A binder at this site on peptidylprolyl isomerase had to cover aromatic and aliphatic side chains, many of them on loops, while accommodating the aspartates, lysine and arginines nearby. Burying nonpolar surface generally favors association, but burying a charge without a partner is costly.

Target sequence: MRFASILTVLTAAITMSAATNPTTTPDGLVIETIKAVQSDRRTVNGDQVKVHYRGTLQSNGQKFDASYDRGEPLGFILGSGMVIKGWEQGLLGMAIGEKRKLTIPPNLAYGDRGIGPIPGGATLIFETELVEISKGEL

Starting minibinder, 93 residues: MIIEIDPDTGKAEIEKDGIVKEKFNVNPDKEKSSDYLTQKVEFDVEDEDEIREKFIEYLEDEIEYIKENFKEMDSFLKKYIKFLEKLIEKLKE

Backbone model:
């Protein structure tokens, strides 16, 4: 790595690499870091972000949405209500290039009734990649 | 009768006894294949005119539910509502 000097120092000071250890929030969101990135620039509420993602049902793996099929990432303001609650919680503290798997219970997604092809009580799996952070605090 | 709805492609069908009776496409200029989840709804009706009325009612109920329960709509819900509105227009033609 070209300038891993600062990142190396941070790695030595932090000394963690539980990149594959999932965490579970009190609301039941499961966050698993698939690809960790060392960076001091991480998402906060109010950031404009661009995210690639692939969404499937946990129950059968069926895809219901994917930014890759459209050829461009989804842009939104984190914390603004433009995405489901599981995304707003699960995409905080993300570095550019980081990949996360989010397992989102229905109360943080589309609830007990469901919507359209998404059945009621569905737990959703999202594979996400943060592509860009702009606006808000650099 | 069975209605199959594919919001990703913009296509919908009305079937009776395994035979497609009508097809709708709200995005006729964009042909695409999809491995996305689709939605099937069954109605206990035999008449094509009655099934259209039931179909419109179902779509309007879906839109109302979303508006009542999701005051801030995410991008998926916005696309879905836009598709439902276009399909209602097609059904009323």
């Amino acid at each position: 790595m070209r300038f891993a000097s600062i990142l190396t120092v941070l790695t030595a000071a932090i000394t963690m690499s539980a990149a594959t250890n999932p965490t579970t929030t009190p609301d039941g969101l499961v966050i698993e870091t698939i690809k960790a990135v060392q960076s001091d620039r991480r998402t906060v509420n109010g950031d404009q972000v661009k995210v690639h993602y692939r969404g499937t049902l946990q129950s059968n793996g069926q895809k219901f949405d994917a930014s890759y099929d459209r050829g461009e990432p989804l842009g939104f303001i984190l914390g603004s209500g433009m995405v489901i609650k599981g995304w707003e919680q699960g995409l905080l503290g993300m570095a550019i290039g980081e990949k996360r798997k989010l397992t989102i219970p229905p109360n943080l997604a589309y609830g007990d009734r469901g919507i359209g092809p998404i059945p009621g009580g569905a737990t959703l799996i999202f594979e996400t990649e943060l592509v860009e952070i702009s606006k808000g605090e650099l | 009768m069975i209605i199959e709805i594919d919001p990703d492609t913009g296509k919908a069908e009305i079937e009776k006894d395994g035979i497609v009776k009508e097809k709708f496409n709200v995005n006729p200029d964009k042909e695409k294949s999809s491995d996305y989840l689709t939605q099937k709804v069954e109605f206990d009706v035999e008449d094509e005119d009655e099934i259209r009325e039931k179909f419109i009612e179902y779509l309007e109920d879906e839109i109302e539910y979303i508006k009542e329960n999701f005051k801030e709509m995410d991008s998926f819900l916005k696309k879905y509502i836009k598709f439902l509105e276009k399909l209602i227009e097609k059904l009323k033609e």

Every structure and outcome described here was computed, and none was measured.

In the starting model, binder residues 35 to 37 lay along target residues Gln62 to Asp69, while the binder's two helices and their connecting loop met target Tyr110, Arg113 and Ile115 to Ile118. In each round, a script mutated the incumbent, meaning the best binder design so far.

## Round 1: positions 35, 36 and 74

Aspartate 35 to leucine, tyrosine 36 to alanine and aspartate 74 to asparagine together lowered predicted affinity, and the starting design was kept. Asp35 had formed a salt bridge with target Lys63, Tyr36 had rested on target Lys63 to Asp65 and hydrogen-bonded to Asp69, and Asp74 had hydrogen-bonded to target Tyr110. The variant could not be placed reliably. Losing the ring and the charge pair plausibly hurt, although their effects were not separated.

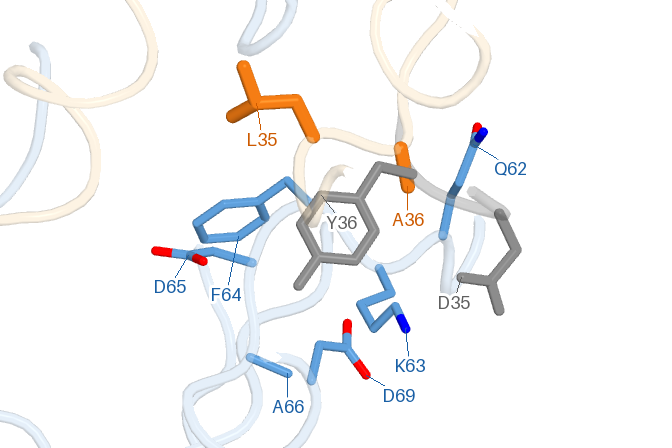
Tyrosine 36 to alanine and aspartate 35 to leucine, with old side chains gray, new ones orange, and target Gln62 to Ala66 and Asp69 blue. In every panel, a dashed line is a polar contact in that particular model; the text follows the consensus of the predictions, so the two can differ.

## Round 2: positions 35, 76 and 79

With aspartate 35 to alanine, phenylalanine 76 to valine and lysine 79 to tyrosine, computed binding went down sharply. No dependable model of the complex emerged. Phe76, on the second helix, had nestled against target Tyr110 and Ile118, which valine may have been too short to reach. Alanine also could not replace the salt bridge to target Lys63.

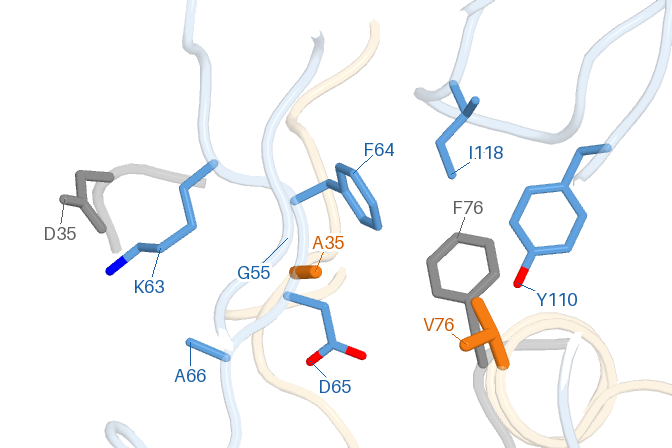
Phenylalanine 76 to valine and aspartate 35 to alanine, overlaid on the earlier pose near target Lys63, Tyr110 and Ile118.

## Round 3: positions 39 and 75

Glutamine 39 to glutamate and serine 75 to glycine raised predicted affinity, giving a new incumbent. Glu39, on a strand, retained contact with target Gly116 and Pro117. Ser75 had leaned on target Leu74, whereas glycine only grazed that area. The neighboring Phe76 gained a hydrogen bond from its backbone to target Asp65, and Tyr80 reached target Pro117, although Asp74 lost its packing against target Tyr110. Removing a side chain may have let the helix settle closer, but the glutamate could also have contributed.

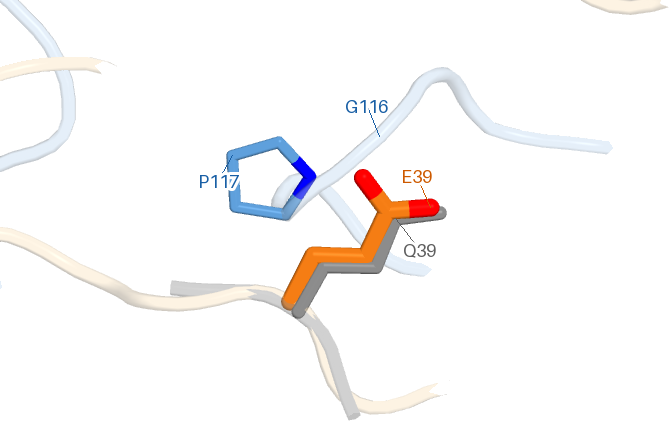
Glutamine 39 to glutamate beside target Gly116 and Pro117.

## Round 4: positions 24, 37 and 71

This round combined phenylalanine 24 to tyrosine, leucine 37 to alanine and lysine 71 to serine. Computed binding went up, and all three were carried forward. Ala37 gave up contact with target Leu57, Phe64 and Pro117 but preserved the main-chain hydrogen bond with target Lys63, suggesting that bulk was dispensable there. In the loop between the helices, Lys71 had hydrogen-bonded to the backbone of target Ser80; serine instead bonded to the backbone of target Met82 and lay against that residue. Asp74 regained its packing against target Tyr110, while residue 24 made no lasting contact. A better-seated loop was one possible explanation.

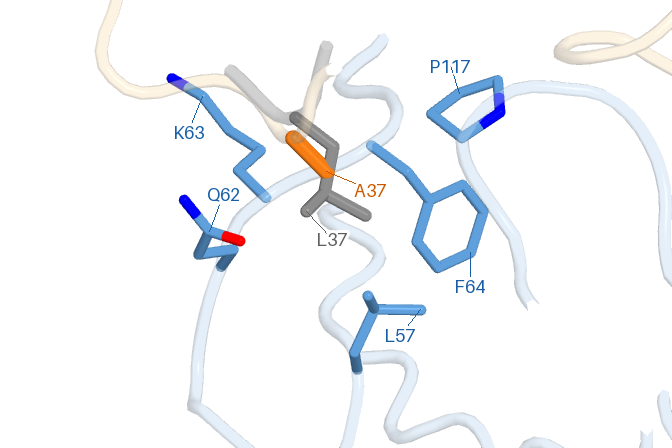
Leucine 37 to alanine among target Leu57, Gln62, Lys63, Phe64 and Pro117.

## Round 5: positions 63 and 73

Isoleucine 63 to leucine and methionine 73 to lysine left predicted affinity about the same and were not adopted. Residue 63, on the first helix, had no steady target partner. Lys73 lay against target Met82 as methionine had, its hydrocarbon stem presumably offering a similar surface.

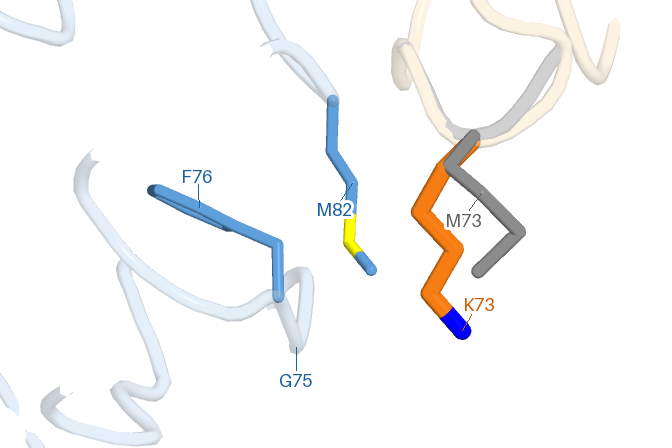
Methionine 73 to lysine near target Gly75, Phe76 and Met82.

## Round 6: positions 35 and 65

After aspartate 35 to asparagine and tyrosine 65 to phenylalanine, computed binding was essentially unchanged, and the incumbent stayed. Residue 35 exchanged its salt bridge with target Lys63 for a main-chain hydrogen bond to the same residue. Phe65 still rested against target Arg113 and Ile115. Neither the aspartate's charge nor the tyrosine's hydroxyl appeared essential.

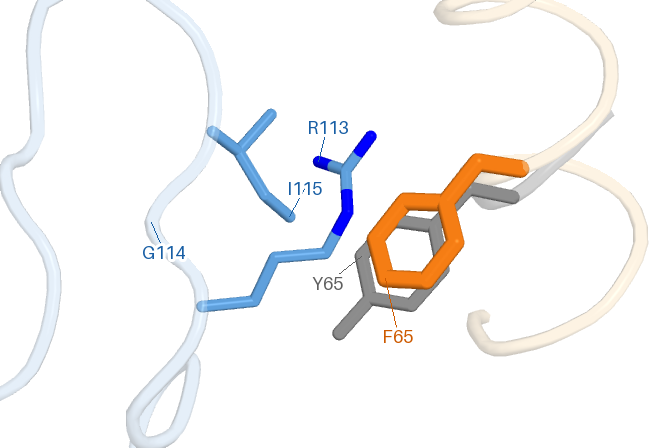
Tyrosine 65 to phenylalanine beside target Arg113, Gly114 and Ile115.

## Round 7: positions 65, 76 and 77

The mutations were tyrosine 65 to asparagine, phenylalanine 76 to serine and leucine 77 to tyrosine. Predicted affinity fell steeply. In the incumbent, Phe76 sat among target Phe64, Asp65, Tyr110, Pro117 and Ile118, while Tyr65 and Leu77 both touched target Ile115. The variant's placement was uncertain, but replacing two rings with small polar groups and enlarging the leucine probably disrupted this largely hydrophobic fit.

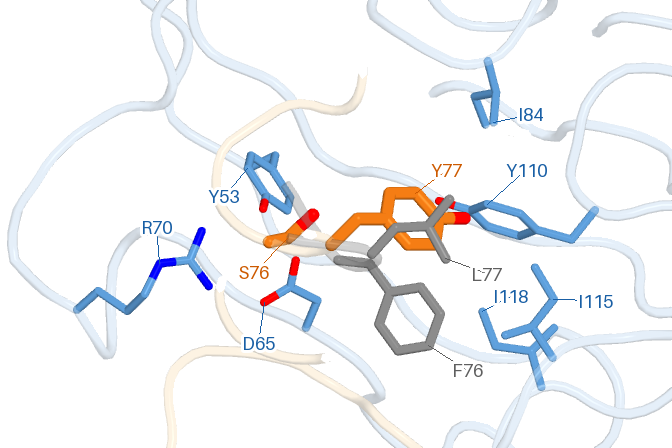
Phenylalanine 76 to serine and leucine 77 to tyrosine, overlaid on the earlier pose near target Asp65, Tyr110, Ile115 and Ile118.

## Round 8: positions 62, 73 and 80

Glutamate 62 to leucine, methionine 73 to tyrosine and tyrosine 80 to aspartate sent computed binding far down. No trustworthy pose was obtained. Glu62 had paired with target Arg113, which leucine could not do, and Tyr80 had covered target Ile115 to Pro117, a stretch offering aspartate no opposite charge. Either loss could have mattered, as could the new ring at position 73.

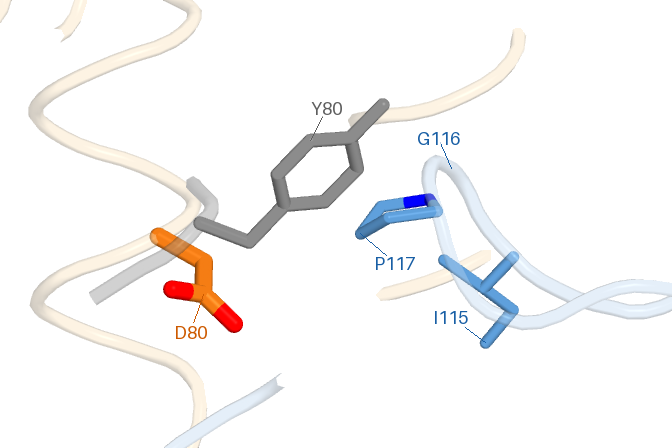
Tyrosine 80 to aspartate, overlaid on the earlier pose beside target Ile115, Gly116 and Pro117.

## Round 9: positions 62, 70 and 75

With glutamate 62 to tyrosine, phenylalanine 70 to tyrosine and glycine 75 to methionine, predicted affinity fell by a wide margin. The complex could not be modelled with confidence. The mutations removed the charge partner of target Arg113, added a hydroxyl to a ring that had lain against target Tyr110 and Ile115, and put a long side chain where glycine had skimmed the target. Crowding at position 75 was a plausible but unisolated cause.

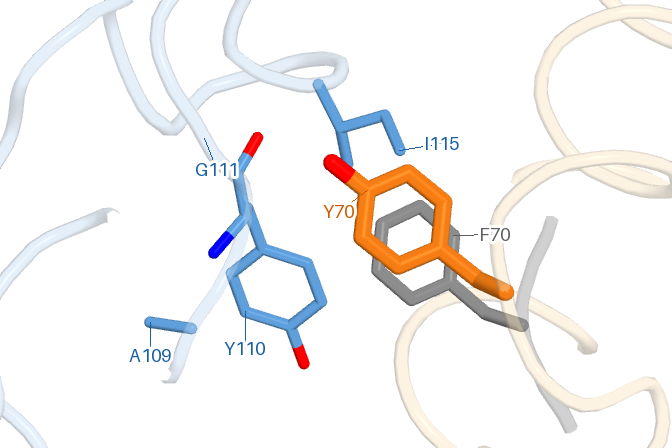
Phenylalanine 70 to tyrosine near target Ala109, Tyr110, Gly111 and Ile115.

## Round 10: positions 22 and 73

Glutamate 22 to lysine was paired with methionine 73 to lysine. Computed binding held roughly level, and neither was retained. Strand residue 22 made no persistent target contact with either charge, and Lys73 again met target Met82, consistent with round 5.

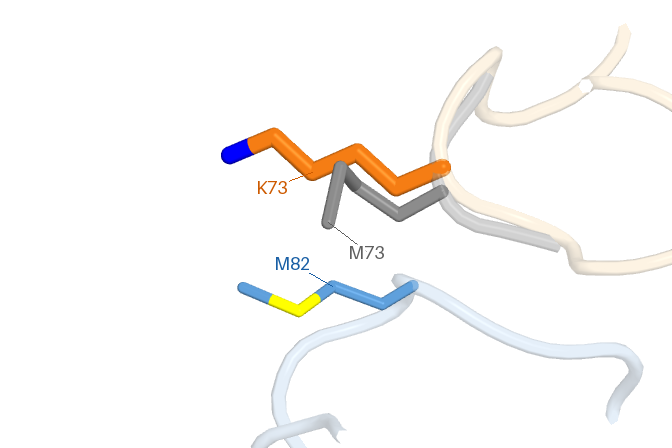
Methionine 73 to lysine beside target Met82.

## Round 11: positions 48, 63 and 73

After glutamate 48 to leucine, isoleucine 63 to leucine and methionine 73 to glutamine, predicted affinity rose, and the variant became the incumbent. The contacts did not explain the gain. Residues 48 and 63, both on the first helix, lacked steady target partners before and after, and Gln73 simply maintained the contact with target Met82.

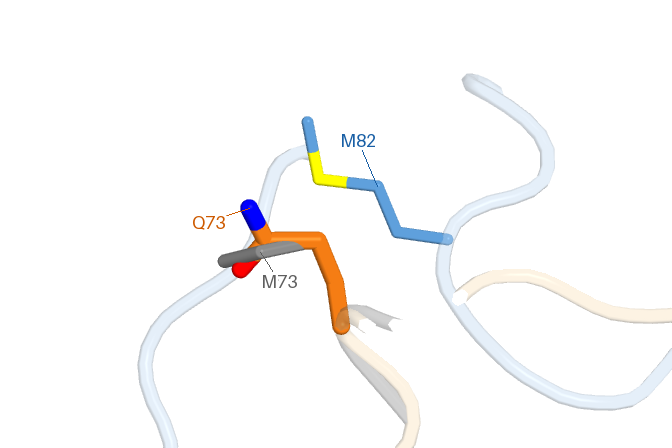
Methionine 73 to glutamine beside target Met82.

## Round 12: positions 4, 54 and 83

Glutamate 4 to isoleucine, lysine 54 to leucine and phenylalanine 83 to valine made little difference to computed binding and were set aside. None of these positions, on the first strand and the two helices, engaged the target consistently. Elsewhere, Glu39 picked up contact with target Pro117 without evident benefit.

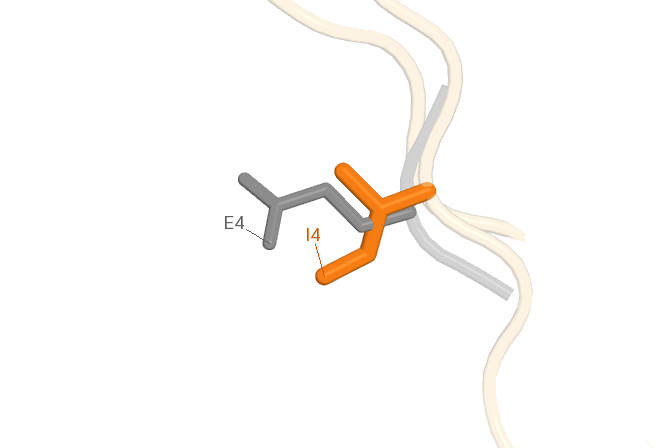
Glutamate 4 to isoleucine, with no target residue close enough to draw.

## Round 13: positions 36 and 79

Tyrosine 36 to tryptophan and lysine 79 to histidine brought predicted affinity down. Trp36 reproduced the tyrosine's contacts, including the hydrogen bond to target Asp69. On the second helix, Lys79 had formed a salt bridge with target Asp65 despite lying near the like-charged target Arg70. Histidine touched and hydrogen-bonded to that arginine but lost the bridge. The exchange may have been unfavorable, though a cost from the larger ring at position 36 could not be excluded.

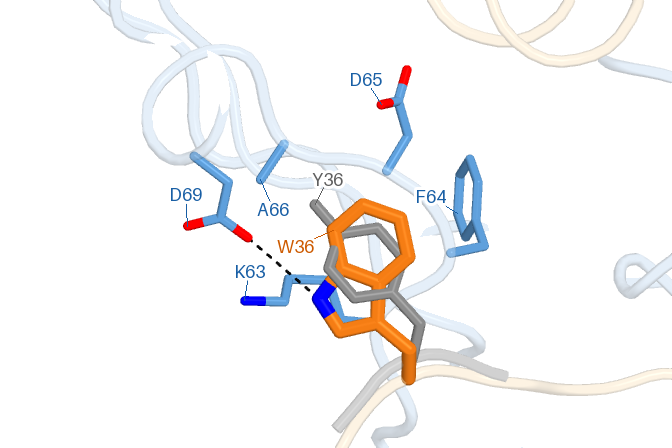
Tyrosine 36 to tryptophan against target Lys63 to Ala66 and Asp69.

## Round 14: positions 76 and 79

With phenylalanine 76 to arginine and lysine 79 to arginine, computed binding went down. Arg76 touched target Tyr53, Asp65 and Trp87, abandoning target Phe64, Tyr110, Pro117 and Ile118. Arg79 kept the salt bridge to target Asp65 and added a hydrogen bond to target Tyr53. Meanwhile, Ser71 and Asp74 lost their hydrogen bonds to target Met82 and Tyr110, respectively. Replacing a well-packed ring with a charge seemed the likelier source of harm.

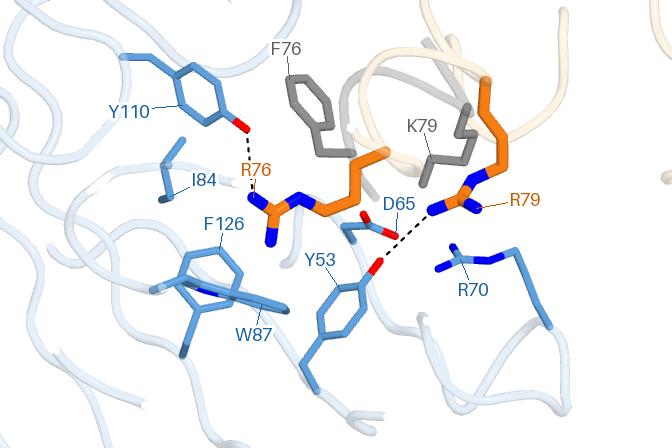
Phenylalanine 76 to arginine and lysine 79 to arginine among target Tyr53, Asp65, Arg70, Trp87 and Tyr110.

## Round 15: positions 36, 74 and 76

Tyrosine 36 to arginine, aspartate 74 to valine and phenylalanine 76 to tryptophan were made together. Predicted affinity fell. Arg36 formed salt bridges with target Asp65 and Asp69 but approached the positive target Lys63 and Arg70. Val74 lost the hydrogen bond to target Tyr110, while Trp76 gained one and kept much of the phenylalanine's packing. Ser71 disengaged from target Met82, and Leu77 from target Tyr110. The new interactions apparently failed to repay the disturbance around them.

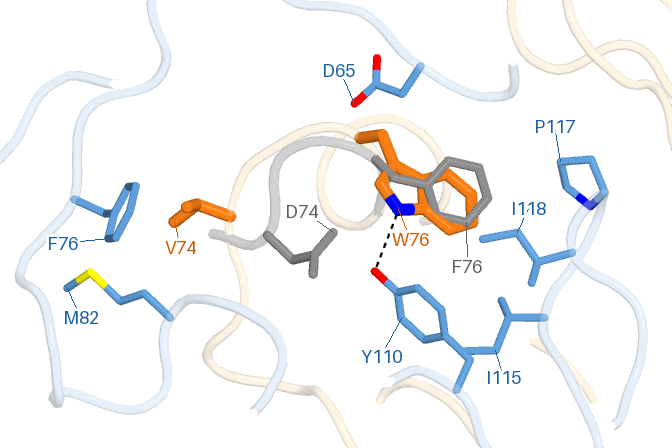
Phenylalanine 76 to tryptophan and aspartate 74 to valine near target Asp65, Met82, Tyr110 and Ile118.

## Round 16: positions 7, 37 and 71

Proline 7 to leucine, alanine 37 to leucine and serine 71 to lysine produced a large drop in computed binding. Pro7, in a loop, had touched target Pro117, whereas leucine found no steady partner. The other mutations reversed two from round 4: Leu37 recovered its broader packing, and Lys71 left target Met82 for Ser80 and Gly81. Gln73 also lost target Met82, and Asp74 lost target Tyr110. This agreed with the earlier preference for the smaller pair, although the proline's share of the effect remained unknown.

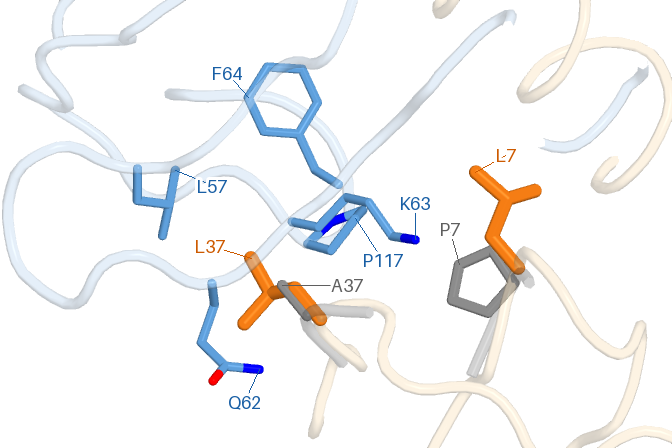
Alanine 37 to leucine and proline 7 to leucine near target Leu57, Gln62 to Phe64 and Pro117.

## Round 17: positions 36 and 38

After tyrosine 36 to arginine and threonine 38 to asparagine, predicted affinity fell sharply. Arg36 retained only the contact with target Lys63, forming none of the salt bridges seen in round 15, and Asn38 lost the threonine's glancing contact with target Pro117. Pro7 also parted from that proline, and the salt bridge from Asp35 to target Lys63 disappeared. Together, the mutations seemed to loosen this side of the interface.

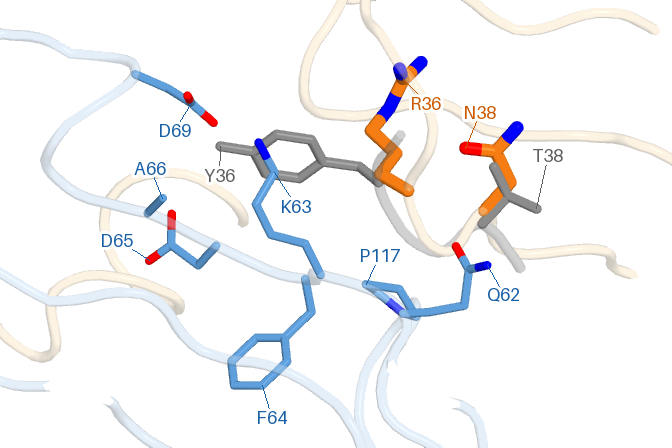
Tyrosine 36 to arginine and threonine 38 to asparagine near target Gln62 to Ala66, Asp69 and Pro117.

## The resulting design

The best design was the incumbent from round 11, which carried the mutations of rounds 3, 4 and 11. Its predicted affinity was far above that of the start, and its interface was modelled with confidence.

Final sequence: MIIEIDPDTGKAEIEKDGIVKEKYNVNPDKEKSSDYATEKVEFDVEDLDEIREKFIEYLEDELEYIKENFSEQDGFLKKYIKFLEKLIEKLKE

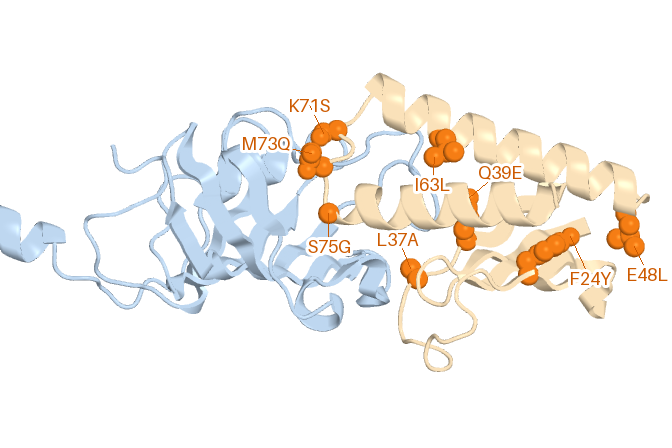
The final complex, with the target pale blue, the binder pale orange and side chains that differ from the start as orange spheres.

## What the predictions favored

The predictions favored a hydrophobic center, with binder Phe76 among target Phe64, Tyr110, Pro117 and Ile118, and binder Ile66, Phe70, Leu77, Tyr80 and an aromatic residue 65 around target Ile115. Alongside it, they favored Tyr36 against target Lys63 to Asp65 and Asp69, and Pro7 against target Pro117. Small residues at binder positions 37, 71 and 75 accompanied gains, perhaps by allowing close backbone approach. The preferred polar pairings joined Glu62 to target Arg113, Asp74 to target Tyr110 and Lys79 to target Asp65. Binder position 73 accepted methionine, lysine or glutamine, and position 35 tolerated asparagine.

Because mutations always came in groups, these positional preferences remained inferences. The computed results argued against replacing binder Tyr36 or Phe76, even with a larger aromatic residue, against adding bulk at positions 37, 71 and 75, and against putting charged or small polar side chains in the hydrophobic center.